User: An arginine juts from a strand at the edge of this site, on a bacterial SnoaL-like domain-containing protein. How does a 63-residue minibinder meet it?

Target: MQTSASTLEQLLLEHALAQTLIRYATACDTRNWDLLQQVFAPDCTTVYGGRYLCEGVAKVRRMISTHLDGCGPTQHLLGNLEVDVDDPARPRSRIQVRAVHQGLGPRSHLRYDAIGFYEDEWMQLPAGWRIQKRSMTMLLEIGDRSVLQPAA

Starting binder: LKIKEYFDYDGKRYVRFDDDDGDDFIINEEALNENGDDDDVQIIVEEDDDGNEKIKLIIYAPV

Co-folded model of the target and the binder:
């Protein structure tokens, strides 16, 4: 017997995933790194820009914080969410991101924007849906990459 | 900073480095070999105050 999620079940799933993705953006833009434990599974894997692989939420937190703690104001704007439930135990999503960054202090005249998308594979934990596997693909970058220079 | 291993992940080859603090860094092998206009991985050899060489790796990640 073939089953598919009802329209309501699909909407609720998409909403739950979207809220978790928004939590990621909030964590980044407010530097609230504890929130990342409510975004990623503890044993997640991530690849950003096809280059930097992180294993586990502690490493992901460290990677993100070292790039963003040295920035001035930032905004991660997310949109165009697509959700694939071919495997309902491991839904997959794709969402576009525009991440703008202003430099800090002496670099406050500089700007760096990364435009791309996140592709995520999800797992349901008792506390809710969490990202088990993330890939970030960059389509464009605009400005001065030194704005994202990792903190010493 | 020393190479610990090479391995495959999602059809790409990665390199695991150990740093001096016992942590690791895992980076795509192709990214280490690129010298293009938009190189976002840099290996810098520096000399500390005691005259010893140390290796610094700078990675620009679009988080």
């Amino acid at each position: 017997m073939q089953t598919s999620a009802s329209t309501l079940e699909q909407l609720l799933l998409e909403h739950a995933l979207a809220q978790t993705l928004i939590r990621y953006a909030t964590a980044c833009d407010t530097r609230n790194w504890d929130l990342l434990q409510q975004v990623f599974a503890p044993d997640c894997t991530t690849v950003y820009g096809g280059r930097y692989l992180c294993e586990g939420v502690a490493k992901v937190r460290r990677m993100i914080s070292t790039h963003l703690d040295g920035c001035g104001p930032t905004q991660h704007l997310l949109g165009n969410l697509e959700v694939d439930v071919d495997d309902p135990a491991r839904p997959r999503s794709r969402i576009q991101v525009r991440a703008v960054h202003q430099g800090l202090g002496p670099r406050s005249h500089l700007r760096y924007d990364a435009i791309g998308f996140y592709e995520d594979e999800w797992m349901q934990l008792p506390a809710g849906w969490r990202i088990q596997k993330r890939s970030m693909t960059m389509l464009l970058e605009i400005g001065d990459r030194s704005v994202l220079q990792p903190a010493a | 900073l020393k190479i610990k291993e090479y391995f495959d992940y999602d059809g790409k080859r990665y390199v695991r480095f150990d740093d001096d603090d016992g942590d690791d860094f895992i980076i795509n092998e192709e990214a280490l070999n690129e010298n293009g206009d938009d190189d976002d991985v840099q290996i810098i050899v520096e000399e500390d105050d005691d005259g010893n060489e140390k290796i610094k790796l700078i990675i620009y990640a679009p988080v």

Expert: That is target Arg51. The binder's third strand pairs with the target backbone there and at Leu53, while its tail reaches target His67. All structures and binding outcomes here are computed predictions, not measurements.

User: After the binder mutations Tyr9Leu and Ala31Val, does it bind more or less avidly?

Expert: Less avidly, the predictions suggest. Tyr9 hydrogen-bonds to target Thr45 and touches Val47 and Leu53; leucine keeps only Leu53. Val31 meets target Arg51 as alanine does. The lost tyrosine contacts may be responsible, though neither mutation is tested alone.

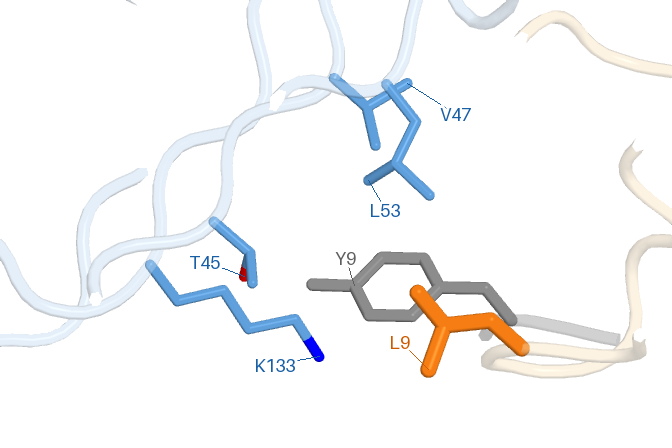
Tyr9Leu near target Thr45, Val47 and Leu53, with the old side chain gray, the new one orange and target residues blue. Here and below, any dashes link polar atoms that lie close in one sampled model; the text follows the consensus of the predictions, so the two can differ.

User: What impact do Tyr14Trp and Asp24Glu have on binding strength?

Expert: Predicted strength increases, making this the best design so far. Tyr14 touches only target Leu53, whereas the broader tryptophan also covers Val47 and Arg51. Glu24 keeps the salt bridge to target Lys59 without the close approach to negatively charged Glu55. Either could help, and both carry forward.

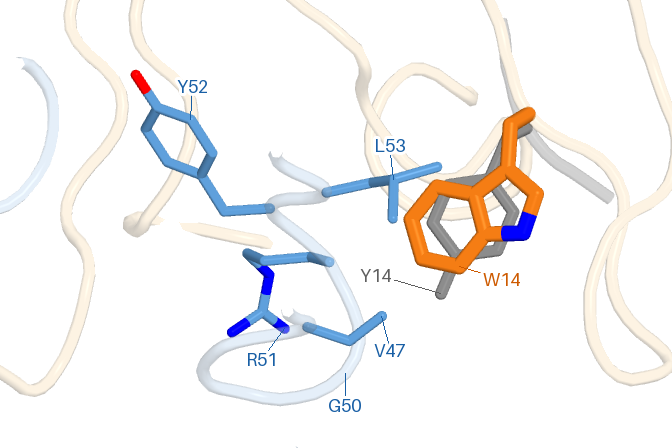
Tyr14Trp beside target Val47, Arg51 and Leu53.

User: Do Glu24Arg and Ile59Thr give better affinity than the best design so far?

Expert: No, predicted affinity is poorer. Arg24 replaces the salt bridge to target Lys59 with a like charge that hardly reaches it. Thr59 still rests on target Tyr52 and adds hydrogen bonds to His67 and Gln149, but the pair loses overall.

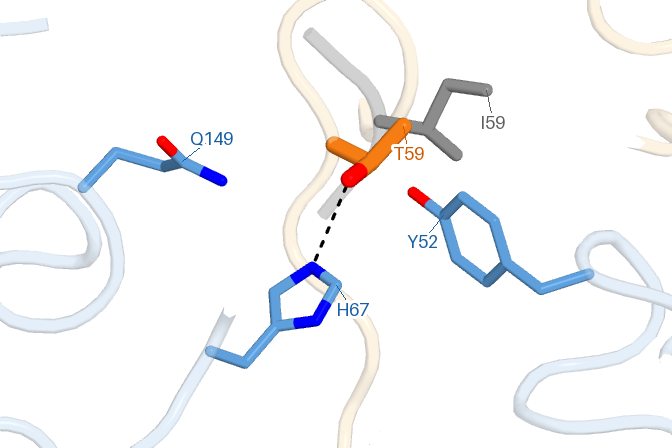
Ile59Thr with target Tyr52, His67 and Gln149.

User: How would Ile26Thr change the interaction?

Expert: It is predicted to weaken it greatly. Threonine preserves the backbone pairing and contact with target Leu53 but loses Glu55. A smaller, more polar side chain probably covers this strand less well.

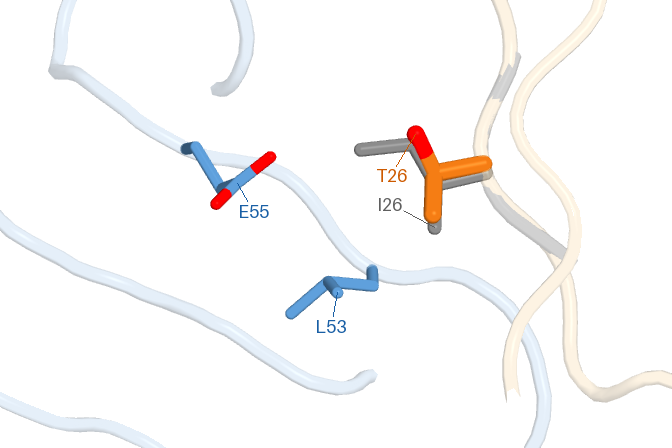
Ile26Thr beside target Leu53 and Glu55.

User: With Trp14Ile and Tyr60Ser, is binding more or less avid?

Expert: Much less avid in the model, which finds no reliable pose. The variant removes two rings: Trp14 from target Val47, Arg51 and Leu53, and Tyr60 from target Arg145, Leu148 and Gln149. Their separate costs are unknown.

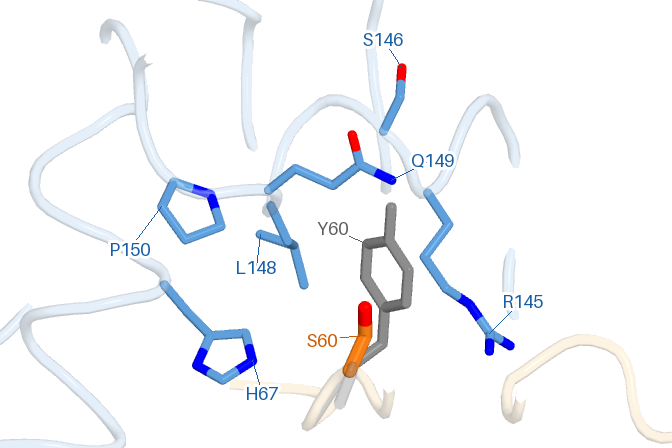
Tyr60Ser near target Arg145, Leu148 and Gln149.

User: What do Lys12His and Lys56Phe do to binding strength?

Expert: Computed strength falls sharply. The lysines only graze target Gly50 and Ala152, and neither replacement makes a lasting contact. Binder Glu24 loses its salt bridge, but the contacts hardly explain so large a drop.

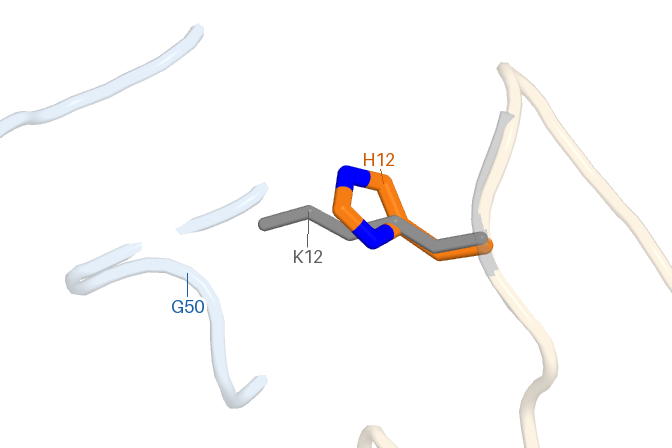
Lys12His near target Gly50.

User: Does Asp23Ala improve affinity?

Expert: No, expected affinity is poorer. Asp23 forms a salt bridge with target Arg62, which alanine scarcely touches. That loss apparently outweighs a new bridge from binder Glu34 to target Arg51.

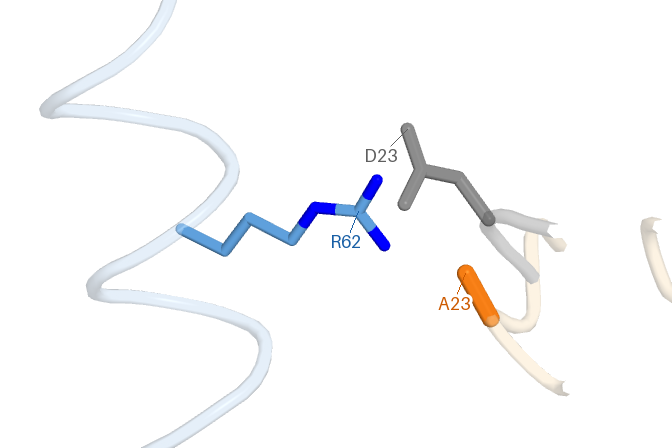
Asp23Ala beside target Arg62.

User: How would Ile59Asp affect the interaction?

Expert: It would weaken it greatly, by prediction. Aspartate gains a salt bridge to target Arg145 but gives up the Tyr52 packing and the backbone hydrogen bond to His67. Binder Asp40 also loses its bridge to target Arg51. Charge seems a poor substitute for nonpolar contact here.

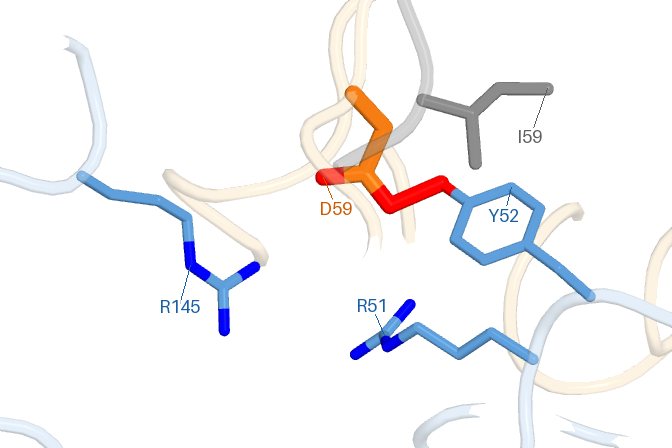
Ile59Asp among target Arg51, Tyr52 and Arg145.

User: And after Ile59Ser, more or less avid?

Expert: Less avid, the model suggests. Serine retains the backbone bond to target His67 but leaves Tyr52. Keeping that bond may be why it suffers less than aspartate.

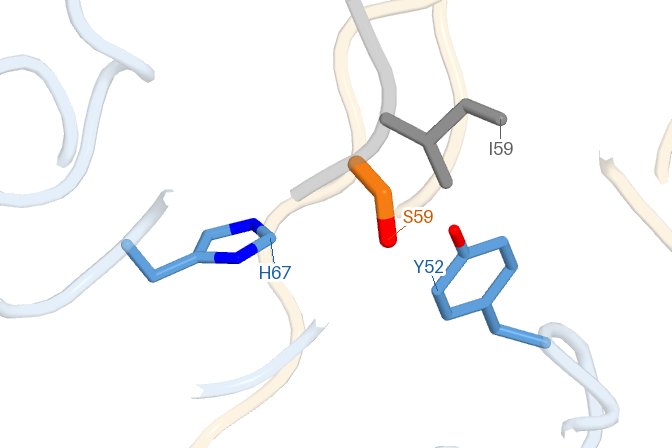
Ile59Ser with target Tyr52 and His67.

User: What is the impact of Glu24Lys?

Expert: Predicted binding strength decreases sharply. The salt bridge to target Lys59 disappears, and the two lysines have little contact. As with the arginine variant, a positive charge appears unwelcome here.

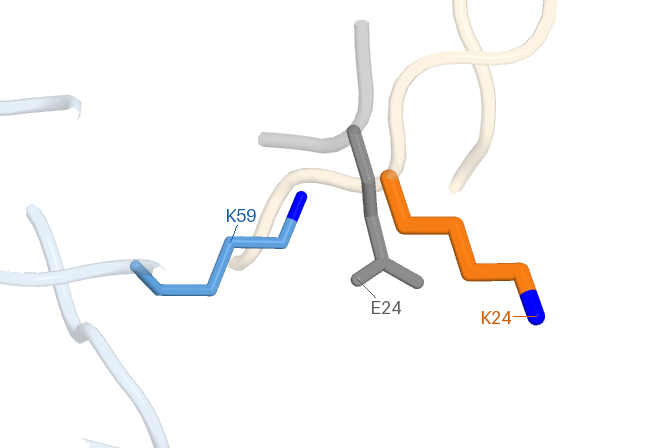
Glu24Lys near target Lys59.

User: Does Ile26Val beat the best design so far on affinity?

Expert: No, modelled affinity is poorer. Like threonine, valine holds target Leu53 and loses Glu55. Its milder penalty suggests that nonpolar character matters alongside reach.

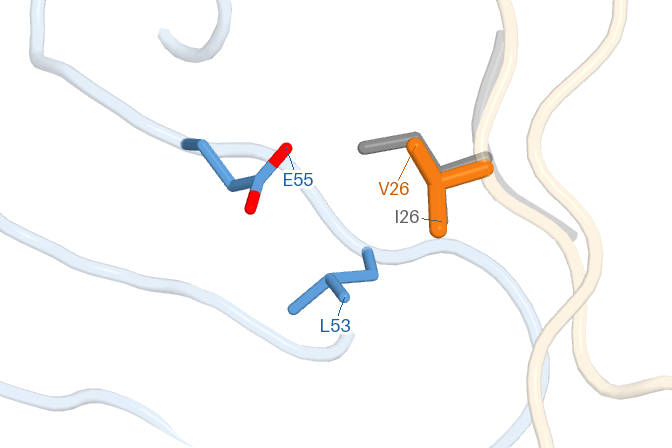
Ile26Val beside target Leu53 and Glu55.

User: How would Ile26Thr with Tyr60Trp change the interaction?

Expert: The pair is expected to weaken it. Thr26 again loses target Glu55. Trp60 keeps target Arg145 and Leu148, trading Gln149 for Tyr112 and Met138. The drop is smaller than with Ile26Thr alone, so tryptophan may partly compensate, but neither mutation is kept.

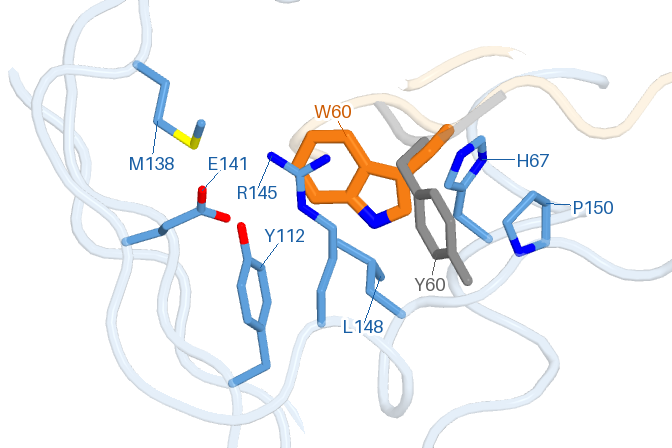
Tyr60Trp among target Tyr112, Met138, Arg145 and Leu148.

User: After Pro62Leu and Val63Gln, is the binder more or less avid?

Expert: Less avid, as modelled. Leu62 keeps target Tyr48 and gains Met63, but leaves Gly49, Met136 and Met138. Gln63 abandons valine's contacts, including target Ile64, His67 and Leu68, for Ala99 and a backbone bond to Tyr24. This largely nonpolar pocket may prefer the compact originals.

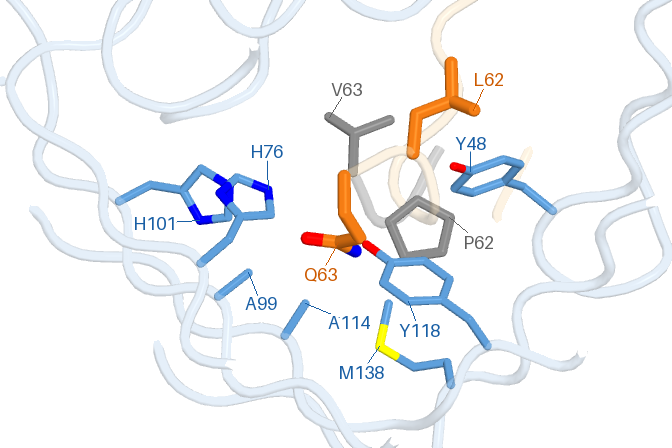
Pro62Leu and Val63Gln near target Tyr48, Ala99 and Met138.

User: What impact do Ile26Glu and Pro62Ser have?

Expert: Predicted strength drops steeply, and no dependable pose emerges. Glu26 could bring a negative charge against target Glu55, while Ser62 removes the ring that sits against target Tyr48, Met136 and Met138. Either might be responsible.

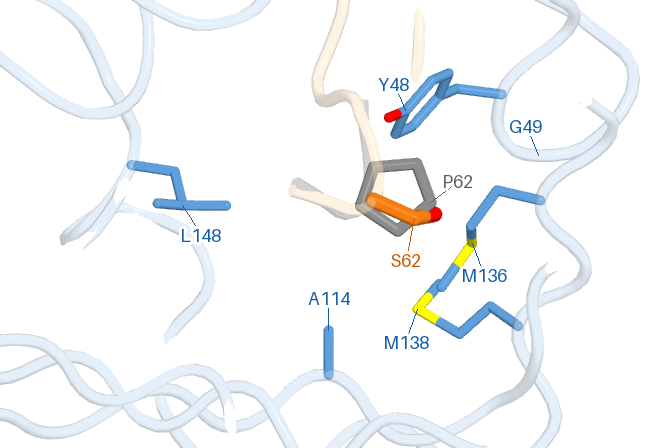
Pro62Ser near target Tyr48, Met136 and Met138.

User: Does Asp39Trp give better affinity?

Expert: No, predicted affinity is about equal, so it is not kept. Asp39 only brushes target Arg145, and Trp39 bonds to it through the backbone. The large ring finds no steady packing of its own.

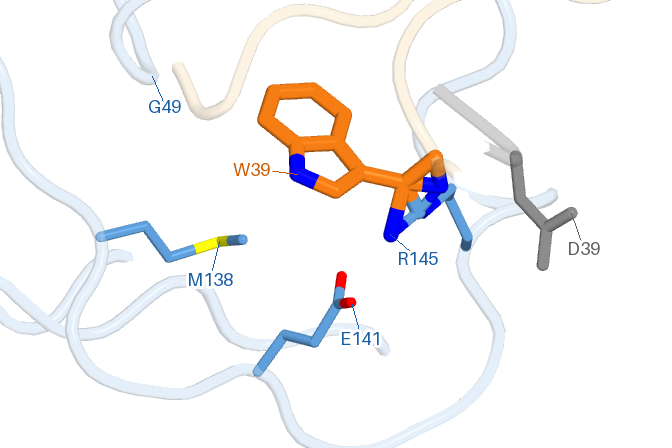
Asp39Trp near target Met138 and Arg145.

User: How would Asp40Ala change the interaction?

Expert: It is predicted to strengthen it, and this becomes the best design so far. Asp40's salt bridges to target Arg51 and Arg145 give way to alanine's contact with Met138. Binder Val41 and Tyr60 gain backbone bonds to target Arg51 and Tyr112, while Glu24 swaps its bridge to target Lys59 for a backbone bond. Removing the charge may let the loop settle against nonpolar surface.

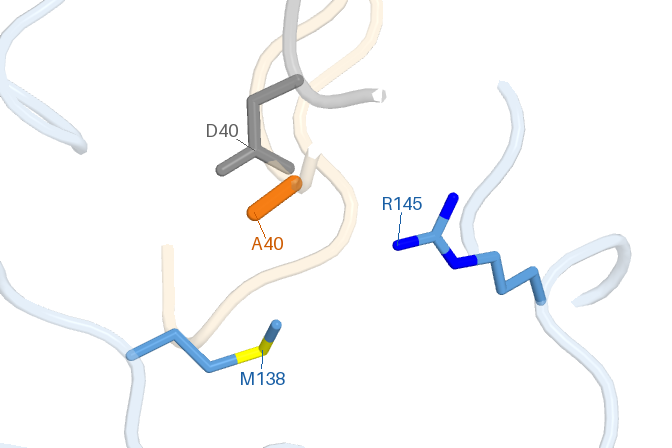
Asp40Ala near target Met138 and Arg145, with the old binder laid onto the new pose.

User: With Ala40 in place, does Ile26Thr make binding more or less avid?

Expert: Less avid, the prediction indicates. Contact with target Glu55 is lost again, and binder Trp14 slips off target Tyr52. Glu24 regains its salt bridge, evidently without making up the difference.

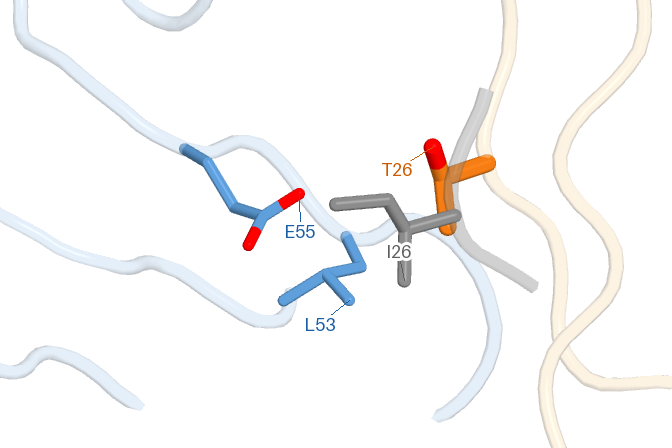
Ile26Thr in the Ala40 design, beside target Leu53 and Glu55.

User: What do Phe7Gln and Ile26Tyr do to binding strength?

Expert: Computed strength decreases greatly. Both positions still touch target Leu53, and Gln7 hydrogen-bonds to Glu55, but Tyr26 loses isoleucine's contact there. The pose shifts, breaking binder Tyr9's bond to target Thr45 and the bridges from binder Asp10 and Arg16 to target Lys133 and Glu55. The tyrosine may be too bulky, though the two effects cannot be separated.

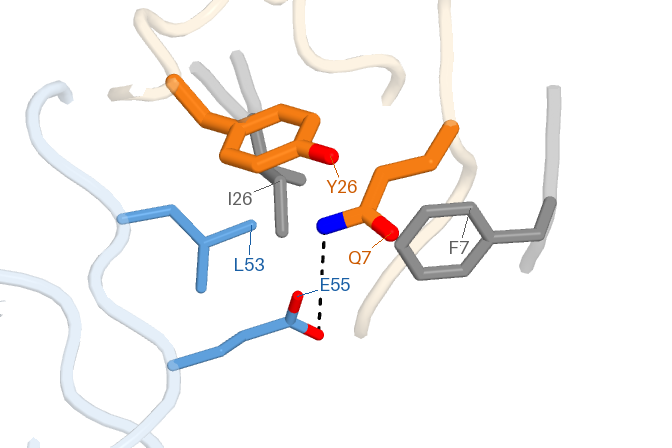
Phe7Gln and Ile26Tyr beside target Leu53 and Glu55.

User: Which design is best overall?

Expert: The one carrying Tyr14Trp, Asp24Glu and Asp40Ala. It is predicted to bind far better than the start, with a confidently modelled interface.

Final binder: LKIKEYFDYDGKRWVRFDDDDGDEFIINEEALNENGDDDAVQIIVEEDDDGNEKIKLIIYAPV

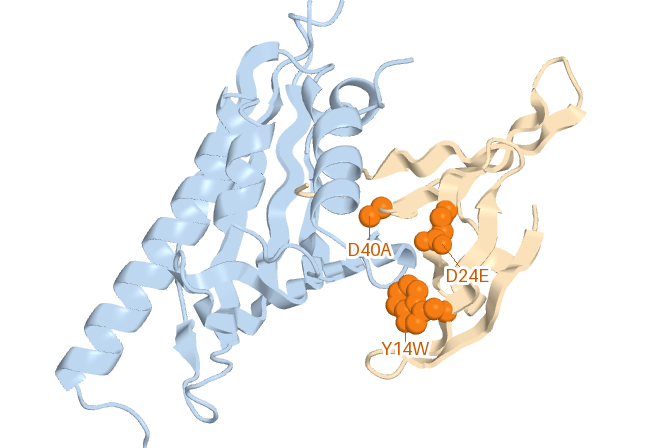
The final complex, with the target pale blue, the binder pale orange and side chains that differ from the start as orange spheres.

User: What does this target want from a binder?

Expert: The predictions favor a strand that pairs with target Arg51 and Leu53 through binder positions 28 and 26. Isoleucine at 26 has the clearest support, since every variant replacing it fares worse. Around it, the best design covers the target strand with aromatic Phe7, Tyr9 and Trp14, and forms salt bridges through Asp10 and Arg16.

In the tail, the predictions favor hydrophobic Ile59 by target His67, a ring at 60 against target Arg145, and compact Pro62 and Val63 in the pocket, although the evidence for 60, 62 and 63 comes from paired mutations. They also favor acidic residues at 23 and 24, near target Arg62 and Lys59, and a small, uncharged alanine at 40 against target Met138.

They disfavor positive charge at 24, smaller or polar residues at 26, and serine or aspartate at 59. Salt bridges alone are a poor guide: predicted binding worsens when position 59 gains one and improves when position 40 gives them up.